# Reshaping an antibody Fv against a CheY-like receiver domain

The starting design was an antibody Fv whose heavy and light loops met over one helix of the target, the CheY-like receiver domain of a response regulator from the Rhizobium/Agrobacterium group. All structures and binding effects described here were predicted by computation, not measured.

Target: MVNILIVEDQWLLSSAVEEAVLSLGHEAIGTATTAKEAYELADKAQVAFVDVNLIDGATGPEIGRRLAADGVTVVFMTGNPEQLGSGVDGALGVISKPVMDLELVETIQFATDHHAGRDCIAPKRFIAFH

Starting Fv: VH: EVQLVQSGAEVKKPGESLKISCKGSGYTFKFDLIGWVRQMPGKGLEWMGIIRFRNLFTRYSPSFQGQVTISADKSISTAYLQWSSLKASDTAMYYCARFKITRPDSTFWGQGTLVTVSS VL: DIVMTQSPDSLAVSLGERATINCKSSQSLYSDQFRINALAWYQQKPGQPPKLLIYWASTRHSGVPDRFSGSGSGTDFTLTISSLQAEDVAVYYCQQLYTSRMTFGQGTKVEIK

Here is the predicted structure of the unmutated complex.
């Protein structure tokens, strides 16, 4: 069981991710729609799924960088992957929206397995940062 | 058959406390969100805040943050809206509603609780 | 927060005629993930709680008469009552569901001319 933080302002998407997290036997520690909310939950997080554009602007890249610096396994999920440039230091990579139901499950399994140090297979559309 | 049943009308004086309730019947609110909506006399609908029953996470409208407390008792499928010190401007109809964002067609509203605050 | 603005504030329409209500949001309600607009329409009659008419901008809730339809995308949305009936006299609200801070429009009162 892994503690997962969801950083996403779209309520429908954050609810779908939370449901998938729970169905896979993990804990959804909360959802954040701003940098402030994300940092308030950060101490409990082991894995985070982070959008680039949030209600407080394009704060996702910096949120992901700070979470990763604290040892959180970070995957970006966004409709604007180009805004990440060559990547975000410490984060695993990005998958672009839309993320279909099966692919969402694969992404969560990949991130949690990676966090645990287990053998893992990235979803086909996942773009790793180097 | 799912219903939301709210507590009865209240007549209060300024400065008094109040806690009103919203009880679900017909099933458990394990993963549901309950929202509170204010409607002042002759005015529109105002979102006040939500509570998720699973983890009791709350989120408030900026206009209501610090003005009310939203809480729940999972064991009796009941959400609460509470004031520590009522004002005359709190006179309004208060609705609870169950929202299911992945199935919006499953949204249900309580009958409303009229709160009257007058000296 | 996302501001929802309705127009007109009130509308008088003859029985059997078309009623049109507009709703504008301060930011797009389009979900690129689900390819839907997170917008709902409600009807409220005096002394009653609101009743859901339309969700995802254009999907009619079960039991809602065919004369009610929703359209629009992004920031501009419309509720249309194709042939106004006596029982349609009510206040109508749009609501955004894009964020969990689900704000409402100010409402549009529909009356019989």
């Amino acid at each position: 069981m892994v503690n997962i933080l969801i950083v996403e302002d779209q309520w429908l998407l954050s609810s779908a991710v939370e449901e998938a997290v729970l169905s896979l036997g993990h804990e959804a520690i909360g959802t954040a729609t701003t940098a402030k909310e994300a940092y308030e939950l950060a101490d409990k997080a082991q894995v985070a799924f982070v959008d680039v554009n949030l209600i407080d602007g394009a704060t996702g890249p910096e949120i992901g960088r700070r979470l990763a610096a604290d040892g959180v396994t970070v995957v970006f999920m966004t409709g604007n992957p180009e805004q990440l440039g060559s990547g975000v230091d410490g984060a695993l990579g990005v998958i672009s929206k839309p993320v279909m139901d099966l692919e969402l499950v694969e992404t969560i399994q990949f991130a949690t397995d990676h966090h645990a140090g287990r053998d893992c297979i990235a979803p086909k559309r996942f773009i790793a940062f180097h | 058959e799912v219903q939301l049943v709210q507590s009865g009308a209240e007549v209060k004086k300024p400065g008094e406390s109040l806690k009103i309730s919203c009880k679900g019947s017909g099933y458990t609110f394990k993963f549901d969100l309950i929202g509170w909506v204010r409607q002042m006399p002759g005015k529109g609908l105002e979102w006040m805040g939500i509570i998720r029953f699973r983890n009791l996470f709350t989120r408030y409208s900026p206009s209501f943050q610090g003005q009310v407390t939203i809480s729940a008792d999972k064991s009796i499928s009941t959400a609460y809206l509470q004031w520590s010190s009522l004002k005359a401007s709190d006179t309004a109809m208060y609705y609870c509603a169950r929202f299911k964002i992945t199935r919006p067609d499953s949204t249900f509203w309580g009958q409303g609780t009229l709160v009257t605050v007058s000296s | 927060d996302i501001v929802m603005t309705q127009s007109p504030d009130s509308l008088a329409v003859s029985l059997g005629e078309r009623a049109t209500i507009n709703c504008k949001s301060s930011q797009s309600l389009y979900s690129d993930q689900f390819r839907i607009n997170a917008l709902a329409w409600y009807q409220q009659k005096p002394g009653q709680p609101p009743k859901l008419l339309i969700y995802w901008a254009s999907t009619r809730h079960s039991g809602v008469p065919d004369r009610f339809s929703g359209s629009g995308s992004g920031t501009d949305f419309t509720l249309t009552i194709s042939s106004l009936q006596a029982e349609d006299v009510a206040v109508y609200y749009c609501q955004q569901l894009y964020t969990s801070r689900m704000t409402f429009g100010q409402g549009t009162k529909v009356e019989i001319k």

Numbering runs sequentially along each chain, and residues not marked heavy or light are the target's. W11, near the start of the helix, sat among heavy L33, heavy I101 and light CDR-L3. Light CDR-L1 covered Q10, L12, L13 and the K97–V99 loop, while heavy R52 and heavy R59 formed salt bridges with E18 and E37. Each variant was built on the best design so far, the baseline, and compared with it.

## Light L97F + Y98R + R101K + M102I

In CDR-L3, light Y98 lay against D9 and Q10 and made a backbone hydrogen bond with W11. Light M102 rested on W11, light L97 grazed it, and light R101 brushed E37.

The variant ranked lower. Light R98 and light K101 formed salt bridges with D9 and E37, and light F97 and light I102 both met W11, but light D32 left K97. The new charge pairs evidently did not outweigh the combined cost.

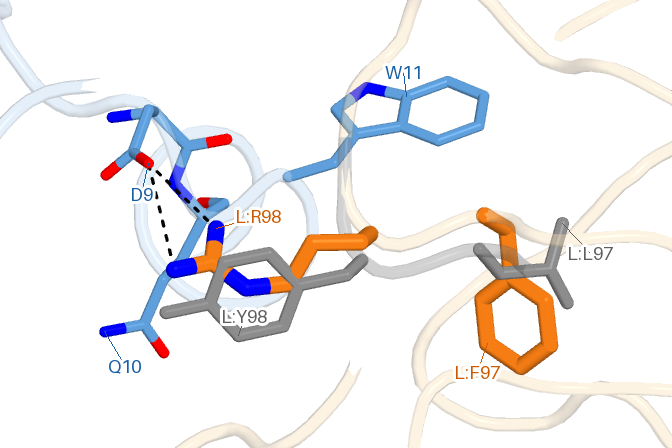
Light Y98R and L97F beside D9, Q10 and W11, with old side chains gray, new ones orange and target residues blue. Each close-up shows one of several predicted models, with close polar atoms joined by dashes; a bond that most other predictions lack is treated as absent in the text.

## Heavy R52I + R59Y + light Y98F + R101K

These swaps replaced the heavy arginines paired with E18 and E37, light Y98 beside D9 and Q10, and light R101 at the edge of E37.

This combination also ranked below the starting design. Heavy I52 and light K101 found no lasting partner, heavy Y59 only skimmed T31, and light F98 kept Q10 and W11 but lost D9. Giving up the salt bridges with little in return probably hurt.

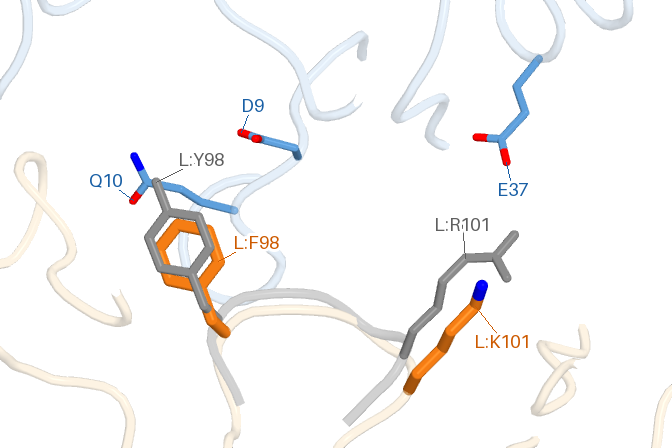
Light Y98F and R101K with D9, Q10 and E37.

## Heavy T107L

Heavy T107, in CDR-H3, had no persistent contact with the target.

The swap ranked higher and became the baseline. The leucine stayed off the target too, but heavy F31 reached E19 and heavy R52 added bonds to E19 and the S15 backbone, while heavy I101 lost W11. The effect was presumably indirect, perhaps through the shape of the loop.

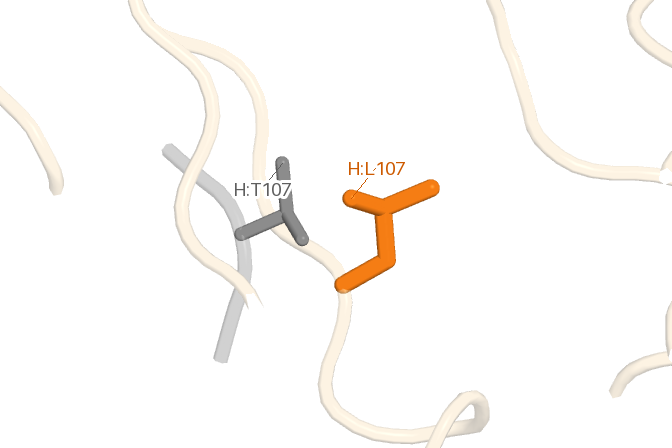
Heavy T107L, with no target residue near enough to draw.

## Heavy L33D + R52G + R54H + light Q33N

Heavy L33 leaned on W11, heavy R52 engaged S15, E18 and E19, and heavy R54 spanned E19 and L22. Light Q33 touched L13 and P98 and hydrogen-bonded to the V99 backbone.

The variant ranked far higher, and all four swaps were carried forward. Heavy D33 hydrogen-bonded to W11, heavy H54 kept L22, and light N33 added K97. Heavy G52 touched nothing, but heavy K100 now paired with E19, heavy F31 moved to L22, and heavy N55 bonded to the A28 backbone. Shorter side chains may have let the loops settle better, with aspartate suiting the indole NH, though no swap can be credited alone.

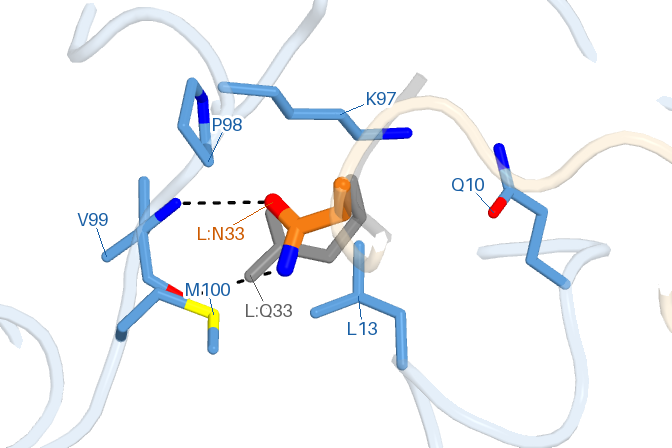
Light Q33N among Q10, L13 and the K97–M100 loop.

## Heavy I101T + light S100E

Heavy I101 now lay across W11 and L12, and light S100 sat against W11.

The pair ranked lower. Both positions kept those neighbors and the threonine hydrogen-bonded to S15, but light W56 lost L12. A polar group may be a poor trade for isoleucine on this greasy patch.

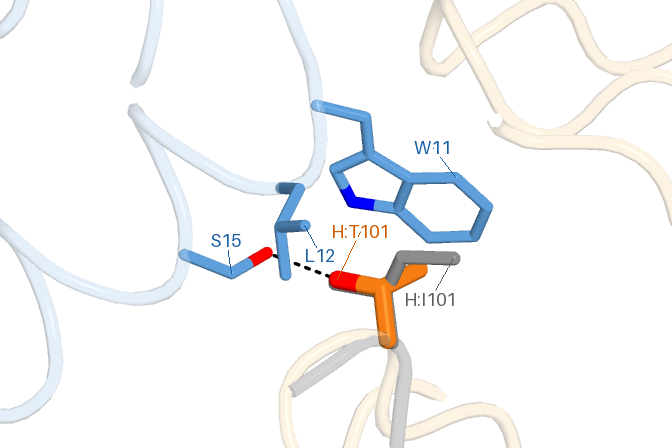
Heavy I101T next to W11, L12 and S15.

## Heavy T102L

Heavy T102 ran along L12, S15, A16 and E19, hydrogen-bonding to the glutamate.

The ranking was essentially unchanged, so the baseline stood. Leucine covered the same residues without the hydrogen bond, and heavy K100 lost its bridge to E19. Extra nonpolar surface may have offset those losses.

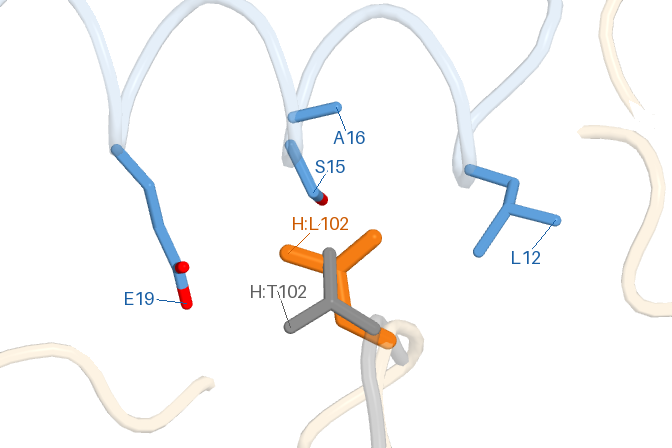
Heavy T102L along L12, S15, A16 and E19.

## Heavy R59Y + light T99D

Heavy R59 held E37 and the T31 backbone, while light T99 lay at the fringe of D9, W11 and I55.

Together the swaps ranked lower. The tyrosine made only glancing contacts, the aspartate stayed near D9, and heavy D33 lost its bond to W11. Removing a salt bridge and placing acid beside acid were both plausible costs.

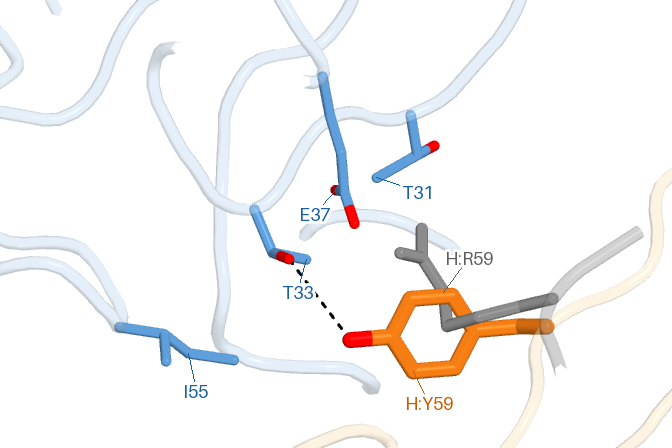
Heavy R59Y near T31, T33, E37 and I55.

## Heavy I50F + I101V

Both isoleucines bordered W11, and heavy I101 also reached L12.

This variant ranked about level with the baseline and was not kept. Both replacements touched W11, but the valine lost L12 and heavy D33 came off W11. Small gains elsewhere, including light F34 against A16, may have compensated.

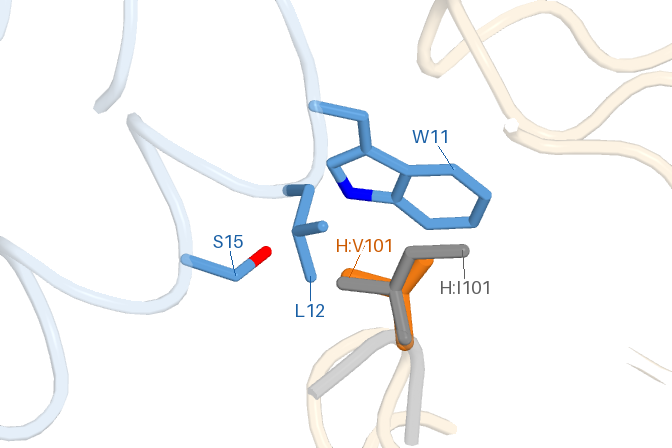
Heavy I101V with W11, L12 and S15.

## Heavy F57L + light T99D

Heavy F57 rested against L41, and light T99 was loosely next to D9, W11 and I55.

The design ranked lower. Leucine lost L41 and merely brushed I29 and G30, the aspartate gained nothing, and the bonds from heavy D33 to W11 and heavy N55 to A28 disappeared. The aromatic ring may have helped seat CDR-H2, although the added acid could share the blame.

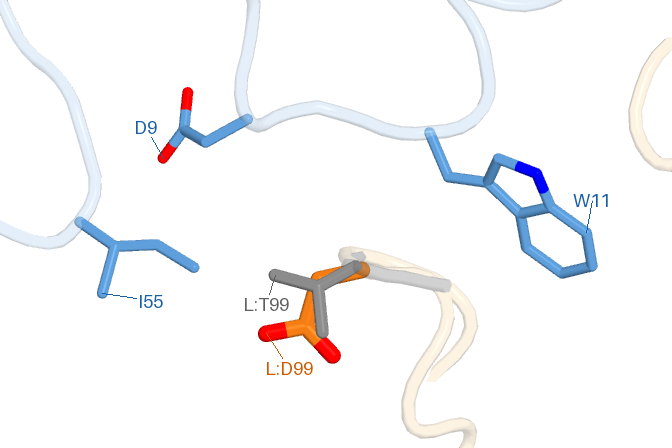
Light T99D near D9, W11 and I55.

## Heavy F31K + D33S + N55F + light T99S

Heavy F31 covered L22, heavy D33 bonded to W11, and heavy N55 bonded to the A28 backbone. Light T99 was peripheral.

The set ranked below the baseline. The lysine just reached E19, heavy S33 only grazed W11, and light S99 changed little. Heavy F55 lay on E18 and G30, which apparently did not repay the lost hydrogen bonds and L22 contact.

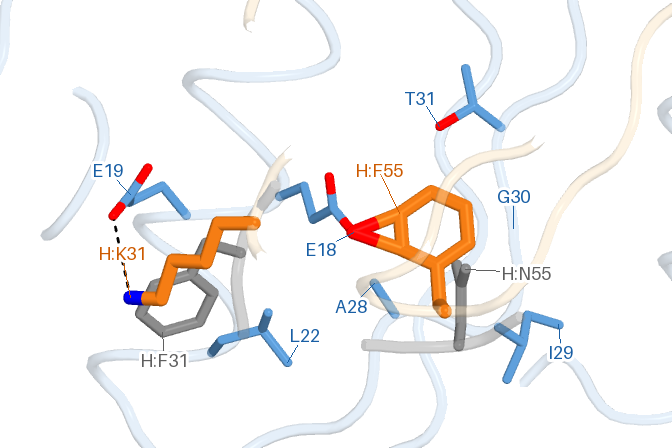
Heavy N55F and F31K with E18, E19, L22 and the A28–T31 loop.

## Light S100D + M102A

Both CDR-L3 residues sat against W11.

This pair ranked higher and became the new baseline. The aspartate stayed on W11, the alanine largely withdrew, and heavy W47 from the framework came into contact with the indole. Heavy F57 also gained G30, though heavy K100 lost its bridge to E19. Trimming the methionine may have let W11 settle deeper, but neither swap was tested alone.

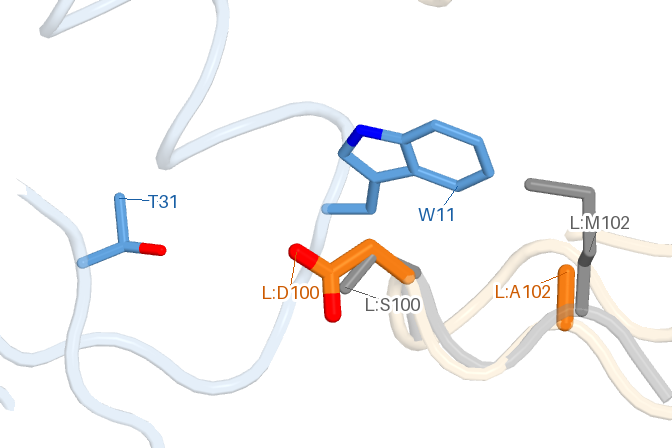
Light S100D and M102A with W11 and T31.

## Light S31R

Light S31, in CDR-L1, hydrogen-bonded to Q10.

This single swap ranked far lower. Arginine formed a salt bridge with D9, but neither it nor light Y98 now hydrogen-bonded to Q10, and heavy R59 lost both T31 and E37. The long side chain probably shifted the whole Fv.

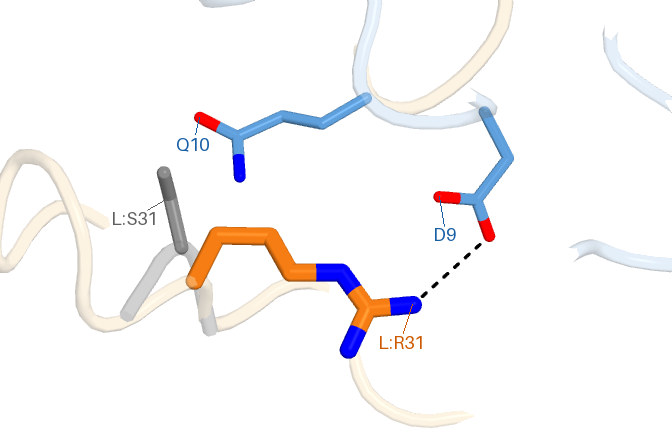
Light S31R beside D9 and Q10.

## Heavy F57L + I101Y

Heavy F57 lay over G30 and L41, and heavy I101 over W11 and L12.

The variant came out lower in rank. Leucine again made only faint contacts, and heavy N55 again lost A28. The tyrosine kept L12 but not W11, and light W56 left L12, suggesting that the ring fitted poorly.

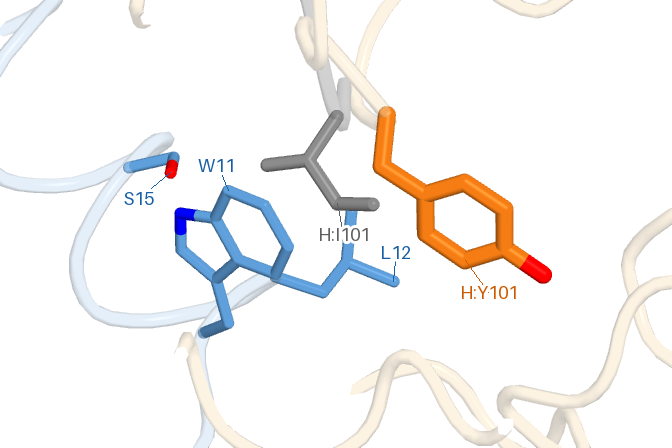
Heavy I101Y with W11, L12 and S15.

## Heavy F31D + light F34L + L97F + A102E

Heavy F31 touched L22, light F34 covered L12 and L13, and light L97 and light A102 skirted W11.

These swaps ranked far lower. Heavy D31 lost the target, light L34 kept both leucines, and light F97 and light E102 pressed against W11. Heavy W47 lost W11, and the backbone bonds to T31 and V99 went too. Refilling the pocket, partly with a charge, likely contributed.

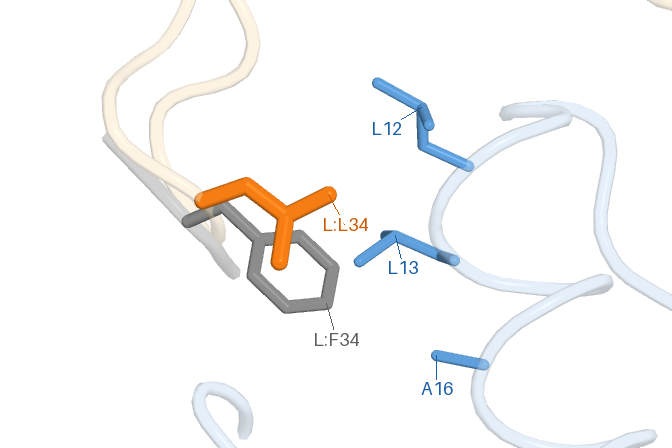
Light F34L near L12, L13 and A16.

## The best design

The best design carried heavy L33D + R52G + R54H + T107L and light Q33N + S100D + M102A. It ranked far higher than the start, with a confidently predicted interface.

Final Fv: VH: EVQLVQSGAEVKKPGESLKISCKGSGYTFKFDDIGWVRQMPGKGLEWMGIIGFHNLFTRYSPSFQGQVTISADKSISTAYLQWSSLKASDTAMYYCARFKITRPDSLFWGQGTLVTVSS VL: DIVMTQSPDSLAVSLGERATINCKSSQSLYSDNFRINALAWYQQKPGQPPKLLIYWASTRHSGVPDRFSGSGSGTDFTLTISSLQAEDVAVYYCQQLYTDRATFGQGTKVEIK

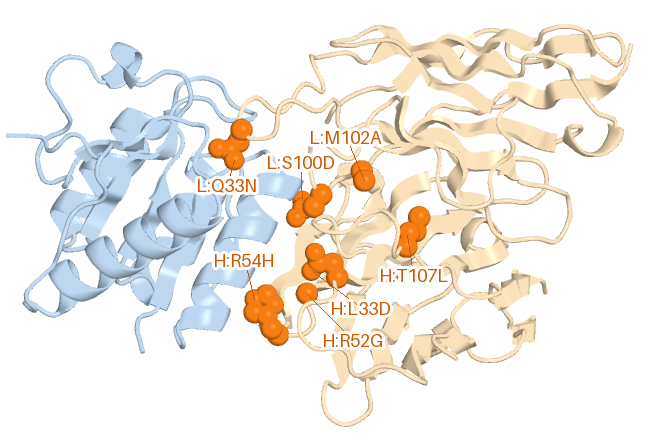
The final complex, with the target pale blue, the binder pale orange and side chains that differ from the start as orange spheres.

## What this target wants

The predictions favor a roomy pocket for W11, lined by heavy W47, I50, F99 and I101, with hydrogen bonds from heavy D33 and the light Y98 backbone, and a small residue at light 102. They favor nonpolar cover for L12 and L13, from light F34, light W56 and a compact aliphatic residue at heavy 101, and aromatic rings at heavy 31 and 57 against L22 and L41. Heavy 102 tolerated threonine or leucine.

Around that core, the preferred designs kept short polar side chains at light 31 for Q10, and at light 33 and heavy 55 for the V99 and A28 backbones. They also kept heavy R59 paired with E37.

The predictions argue against bulk at light 31 and, less firmly because those swaps came in groups, against an acid at light 99 or crowding around W11. Adding salt bridges was no reliable guide: both arginines that reached D9 appeared in lower-ranked variants, while the largest gain came with the removal of two arginines facing E18 and E19.